The target is the HTH-type transcriptional regulator BilQ from Clostridioides difficile.

Target sequence: MDFKNLQYESLSYIICNLQKNFKLYCEKCLKPYKLTNGLYFYLIYINKNRNCSLNDVSTEFEVDKAHTTRTISRLEQDGYIEKIQNPNDSRAFQLRVTDKGEEVLGDIKNIFSKWDNHIKKEFSDTEYKELVKNLHVVKDIKTAVEEE

Starting minibinder sequence: MLTPEEEFFAILSHFYITNYLPKFKRDFLKLMEKLKKEGVPEEKLKAFTEVFLKVYEEGKKEEAEFDAN

Folding the sequences together gives this model.
């Protein structure tokens, strides 16, 4: 079943559907790199947050430590990241992207750019510019969630 | 106030980013219990469940394929 059985005139539905299609595109493109199953997002995060901890990853992605450990070990096994013993705590690790990881991040950037060009083709240059401008207005809005 | 659809789509969104099955299942089941208590029609609950099962089974398949490599 697809989303046709759900009311979908909302922005939330549109965003979720775009995420689904983007995920499928990325999985196809990144399968040869062994970066499917969401691993490319973890690599991007570690690149932006040099020397981050395993706990930082778990917190950012809202996943448990066991999942983080498995994910990080897979990225290390394939040579995309390295774990450096934390000089201030020998039982903790700092995460860094390797030279191989940096090279593949360049390929990921190109894969994302091709996706962006697919979207751009649906609009005039003026329409696309306005779309991106309006999305920038909302991209950092955090939804207030009532606490229990 | 989020609609039932918006709450479900938020759960899907996190899963599409992380492929983290335990949270996806836990959050979905919690949502279904909440919606039943609120009197949401069974037909809509069934529709959500059909989408969840399809995505969940695809995610299990992807994880198994990934672990095999």
């Amino acid at each position: 079943m697809d989303f046709k059985n759900l009311q979908y005139e909302s922005l939330s539905y549109i965003i979720c559907n775009l995420q689904k299609n983007f995920k499928l595109y990325c999985e196809k493109c990144l399968k040869p790199y062994k970066l499917t199953n969401g691993l490319y997002f973890y690599l991007i995060y570690i690149n932006k947050n040099r020397n981050c901890s395993l706990n930082d990853v778990s917190t950012e992605f809202e996943v448990d430590k066991a999942h983080t450990t498995r994910t990080i070990s897979r990225l290390e096994q394939d040579g995309y990241i390295e774990k450096i013993q934390n000089p201030n705590d020998s039982r903790a690790f700092q995460l860094r992207v390797t030279d191989k990881g940096e090279e593949v991040l360049g390929d990921i950037k190109n894969i994302f750019s091709k996706w962006d060009n697919h979207i751009k083709k649906e609009f005039s240059d003026t329409e696309y510019k306005e779309l991106v401008k309006n999305l920038h207005v909302v991209k950092d809005i955090k939804t207030a969630v009532e606490e229990e | 106030m989020l609609t039932p659809e918006e709450e479900f789509f938020a759960i899907l969104s996190h899963f599409y980013i992380t492929n983290y099955l335990p949270k996806f299942k836990r959050d979905f089941l919690k949502l279904m219990e909440k919606l039943k208590k609120e009197g949401v029609p069974e037909e809509k609950l069934k529709a959500f469940t059909e989408v969840f099962l399809k995505v969940y089974e695809e995610g299990k398949k992807e994880e198994a394929e990934f672990d095999a490599n």

All structures and binding outcomes here come from prediction, not measurement.

## Candidate 1

F9M, Y16W and N19G alter three binder contacts. In helix 1, F9 rests against target F3, S12, Y13 and C16, and Y16 against target K20 and K23. Loop residue N19 hydrogen-bonds to target N37. Computed binding goes down, and the starting design remains the running best. The candidate cannot be placed reliably on the target, so its contacts offer no explanation.

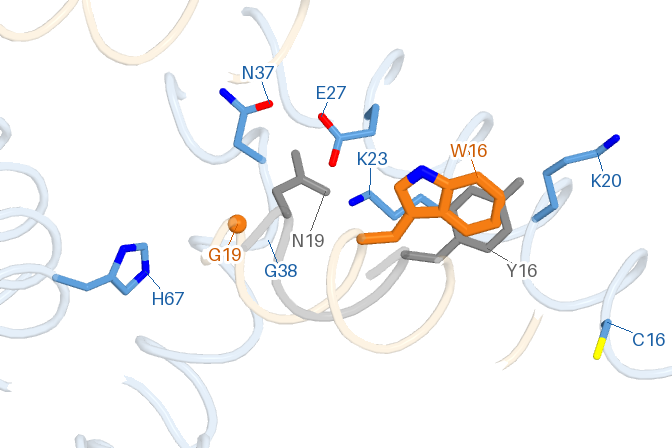
Y16W and N19G near target K20, K23 and N37, with old side chains gray, new ones orange and target residues blue. Here and below, any dashes link polar atoms that lie close in one sampled model; some don't hold up in repeat predictions, and the text doesn't count them.

## Candidate 2

The changes are S13T, Y20M and F66Y. Binder S13 hydrogen-bonds to target Q19, while loop residue Y20 touches target V63 and H67 and hydrogen-bonds to D64. F66, in helix 3, covers target N37, L39 and R74. The set is computed to be unfavorable and is dropped. Disturbing two aromatic contacts may be costly, but the modelled arrangement is too uncertain to tell.

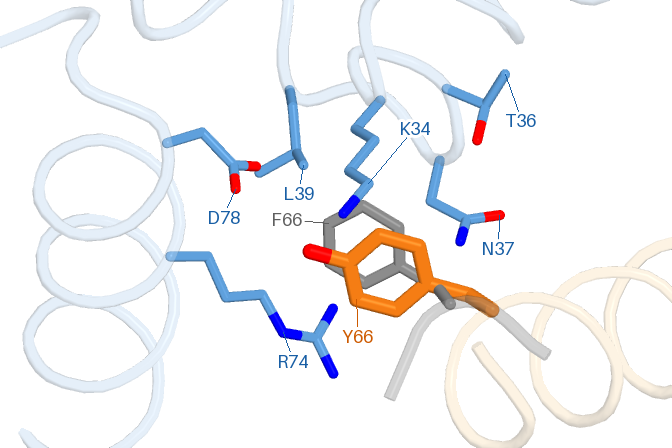
F66Y beside target N37, L39 and R74.

## Candidate 3

E6Q and E62S accompany F9M. Binder E6 grazes target S12, part of the patch under F9, and binder E62 forms a salt bridge with target K23. The combination is predicted to diminish binding and is discarded. No dependable pose emerges, although serine cannot form the salt bridge, which may contribute.

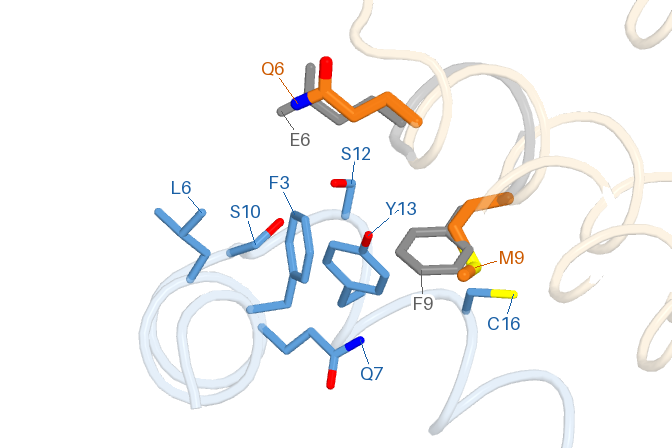
F9M and E6Q near target F3, S12, Y13 and C16.

## Candidate 4

This candidate carries E5Q, I17Y and N19S. Binder E5 has no stable partner, I17 lies against target F41 and F61, and N19 bonds to target N37. Computed binding is essentially unchanged, so the running best stays.

Q5 reaches target L6, Y17 keeps both phenylalanine contacts, and S19 touches target N37 without the hydrogen bond. Binder K23 switches its salt bridge from target E62 to E147. Gains and losses may cancel, and position 17 appears to have room for a ring.

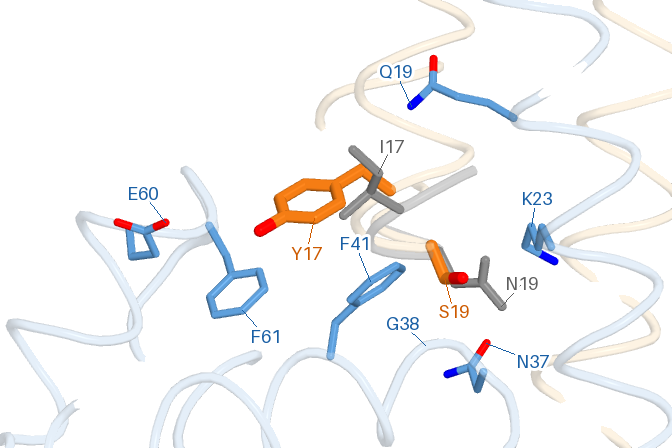
N19S and I17Y with target N37, F41 and F61.

## Candidate 5

S13H replaces the binder's hydrogen-bond partner for target Q19. In helix 3, V51L alters a contact with target F3, and E65D shortens a residue with no lasting contact. Computed binding goes down slightly, and none of the changes is kept. Without a trustworthy pose, the cause remains open.

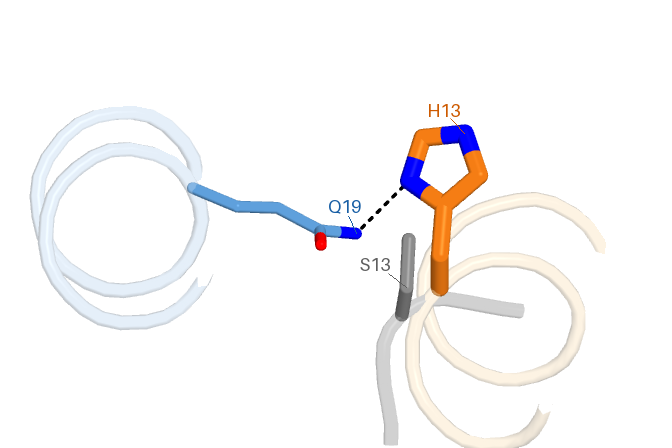
S13H next to target Q19.

## Candidate 6

F9E, S13D and Y20D introduce acids where the binder meets, respectively, the target's patch around Y13, its Q19, and its V63, D64 and H67. Together they are computed to be unfavorable, and the starting design stands. The new contacts are uncertain, but placing a charge against the largely nonpolar surface under position 9 plausibly carries a desolvation cost.

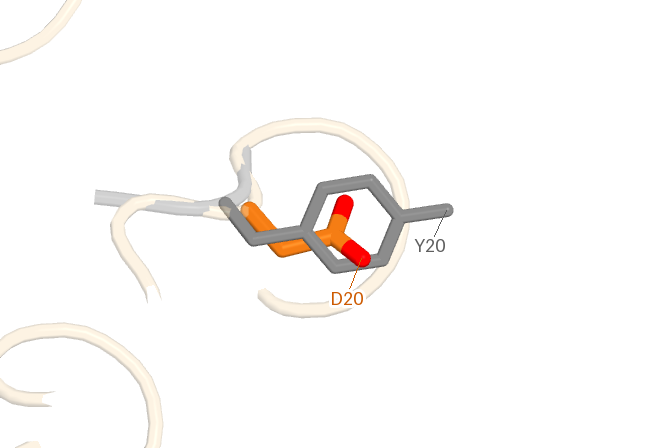
Y20D, with the old binder laid onto the new pose and no target residue near enough to draw.

## Candidate 7

The changes are E5S, N19W and V51I. Binder E5 makes no steady contact, N19 bonds to target N37, and V51 touches target F3. Computed binding goes down, so the set is left behind. Tryptophan may be too bulky for the loop, though the binder's placement is unreliable and no change is isolated.

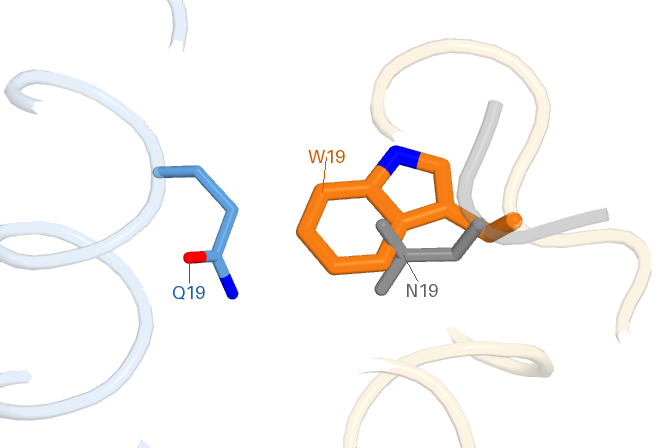
N19W near target Q19, with the old binder laid onto the new pose.

## Candidate 8

Y16R and I17V alter the helix 1 residues facing target K20 and K23, and F41 and F61, respectively. D67E lengthens the binder acid paired with target R70. The predicted effect on binding is about neutral, and the changes are not adopted.

R16 retains both lysine contacts, adds target F3 and Q19, and hydrogen-bonds to the backbone of target C16. V17 still meets both phenylalanines. However, E67 only brushes target R70, and binder L12 leaves target C16, which may offset the gains.

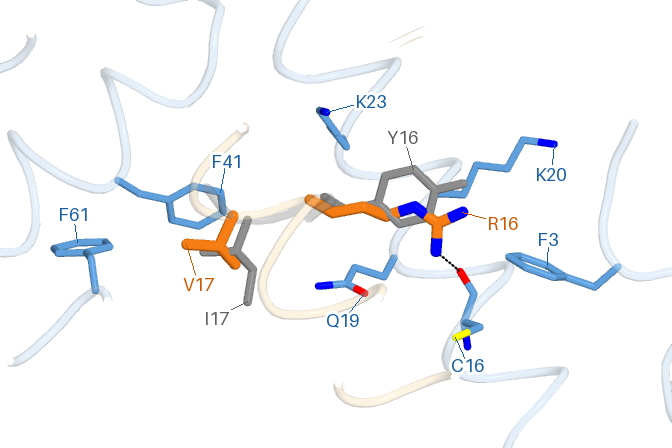
Y16R and I17V among target C16, K20, K23, F41 and F61.

## Candidate 9

F9M, Y16F and N19G alter the binder's contacts with the target's Y13 patch, its K20 and K23, and its N37. The set is predicted to diminish binding slightly and is dropped. Its pose is uncertain. Only position 16 distinguishes it from candidate 1, so the milder decline suggests that phenylalanine fits there better than tryptophan in this background.

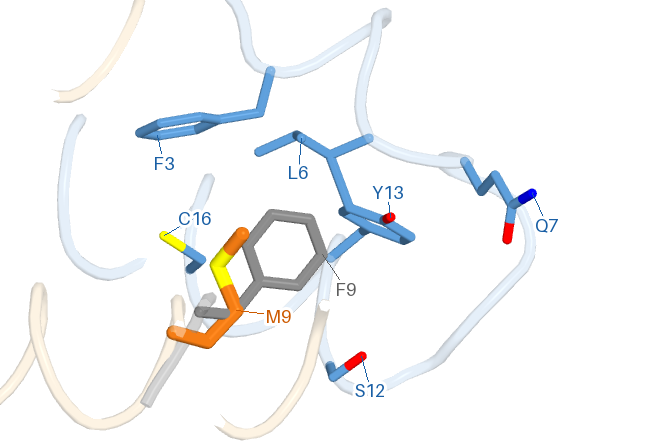
F9M against target F3, S12, Y13 and C16.

## Candidate 10

N19S and Y20D in the loop are combined with E63Q in helix 3. Binder N19 and Y20 hydrogen-bond to target N37 and D64, respectively, and E63 forms a salt bridge with target R70. Computed binding goes up sharply, and all three changes enter the running best.

S19 stays against target N37, which now hydrogen-bonds to binder Q63. D20 touches target V63 and H67 without bonding to D64. Binder H14 gains a bond to the backbone of target E62, while binder F48 and F66 reach target F3 and T36. Smaller loop residues may let the binder seat better. N19S and Y20D each appear in earlier sets without benefit, so the credit stays with the combination.

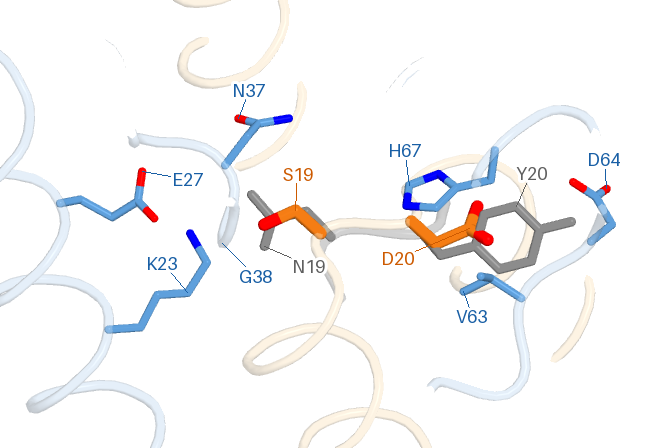
N19S and Y20D beside target N37, V63, D64 and H67.

## Candidate 11

The changes are S13M, Y16D and Q63L. Binder S13 and Q63 hydrogen-bond to target Q19 and N37, respectively, and Y16 lies across target Q19, K20 and K23. The set is computed to be strongly unfavorable and is rejected.

M13 touches target I15 and Q19, and L63 moves to target R70. D16 bonds to target Q19 and pairs with K23, but leaves K20. Binder L12 and I17 lose target C16 and F61. An exposed salt bridge probably cannot repay the lost packing and hydrogen bonds.

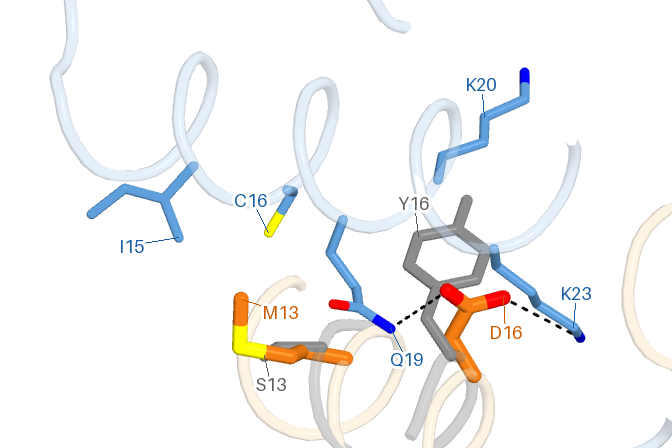
Y16D and S13M near target I15, Q19, K20 and K23.

## Candidate 12

I17H, K23Y and V51Q alter one residue in each helix. Binder I17 touches target F61, binder K23 skims target E62, and V51 meets target F3. Computed binding holds roughly level, leaving the running best in place.

H17 contacts target F41 and F61, Y23 reaches target V63, and Q51 touches target M1 and F3. These additions may be balanced by losses, including the salt bridge from binder E62 to target K23.

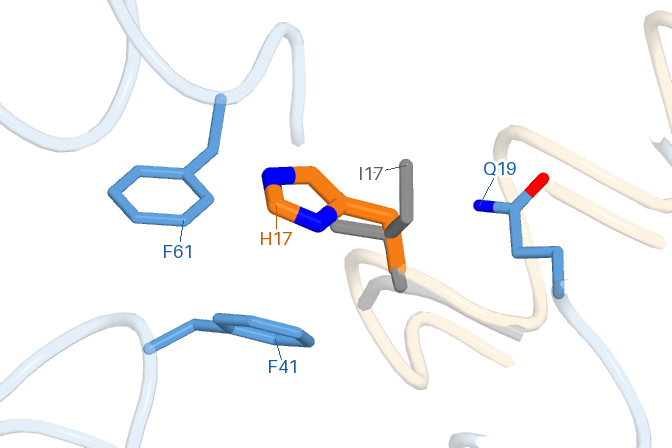
I17H with target Q19, F41 and F61.

## Candidate 13

D20Y restores the loop tyrosine, alongside Y56L and E62K in helix 3. Binder D20 touches target V63 and H67, Y56 has no regular partner, and binder E62 pairs with target K23. The changes are predicted to diminish binding and are not retained.

Y20 hydrogen-bonds to target D64, and K62 forms a salt bridge with target E27. Yet the binder shifts, losing the F9 contact with target Y13 and the H14 bond to the backbone of target E62. That displacement may outweigh the local gains.

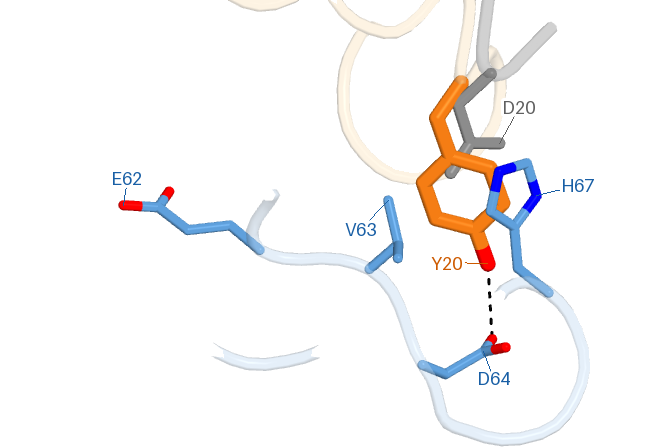
D20Y beside target E62, V63, D64 and H67.

## Candidate 14

P22A and E33K in helix 2 and K60L in helix 3 replace binder residues that lack consistent target contacts. Computed binding goes up slightly, making this the running best.

Of the three, only A22 reaches the target, grazing D64. The binder's T18 backbone gains a hydrogen bond to target Y42, and D20 bonds to the backbone of target D64 despite their like charges. Other contacts lapse, including the Q63 bond to target N37. The benefit is probably indirect, perhaps because alanine suits a helix better than proline.

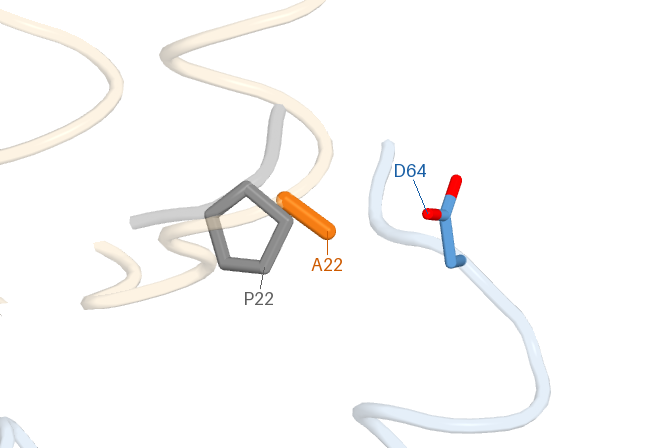
P22A near target D64.

## Candidate 15

The changes are F9L, S13V and S19H. Binder F9 spans target F3, L6, S12, Y13 and C16, S13 bonds to target Q19, and S19 bonds to the backbone of target N37. The set is predicted to boost binding slightly and is carried forward.

L9 keeps target S12, Y13 and C16, V13 joins it on C16, and H19 lies against target K23 and N37. The added packing may compensate for the lost hydrogen bonds, although the individual contributions are unresolved.

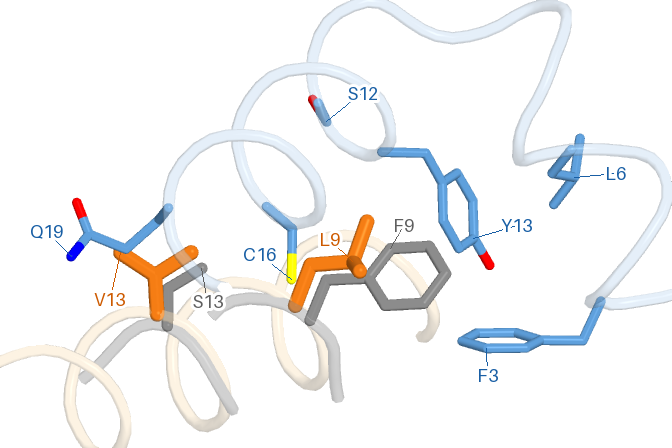
F9L and S13V among target S12, Y13, C16 and Q19.

## The final design and the target's preferences

Candidate 15 is the best overall, with computed binding far above the start and a moderately confident predicted interface. It carries F9L, S13V, N19H, Y20D, P22A, E33K, K60L and E63Q.

Final sequence: MLTPEEEFLAILVHFYITHDLAKFKRDFLKLMKKLKKEGVPEEKLKAFTEVFLKVYEEGLKEQAEFDAN

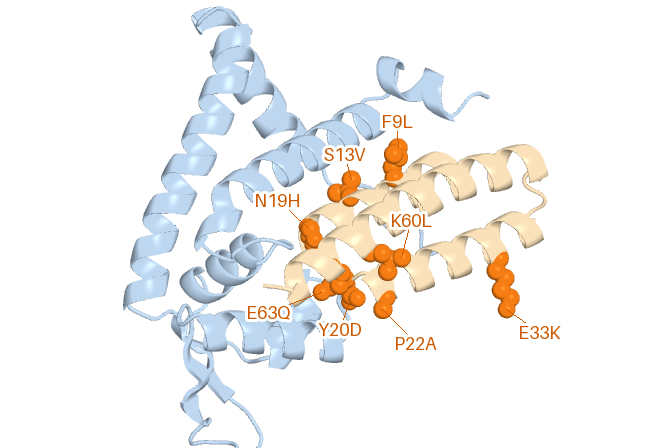
The whole final complex, with the target pale blue, the binder pale orange and side chains that differ from the start as orange spheres.

The predictions favor a largely nonpolar face on helix 1, with binder L9, L12 and V13 around target C16. Position 16 suits a side chain long enough to lie along target K20 and K23, such as tyrosine or arginine. Position 17, near target F41, appears to tolerate both branched and aromatic residues. Binder F8, F48 and V51 surround target F3, while F66 covers target N37, L39 and R74.

Around the loop, the favored design uses binder H14 to hydrogen-bond to the backbone of target F61 and E62, and the T18 backbone to bond to target Y42 and H67. The best predictions have serine or histidine at position 19 and aspartate at 20, with the largest gain coming when smaller loop residues accompany Q63. Binder R26, E62 and E65 supply complementary charges for target D64, K23 and K31, respectively.

The predictions disfavor sets that put acids at binder positions 9, 13 or 16, methionine at 9, or glycine or tryptophan at 19, as well as sets that remove the acid at 62. Because every candidate combines changes, these preferences are inferences. New salt bridges do not appear to help computed binding when established packing is lost alongside them.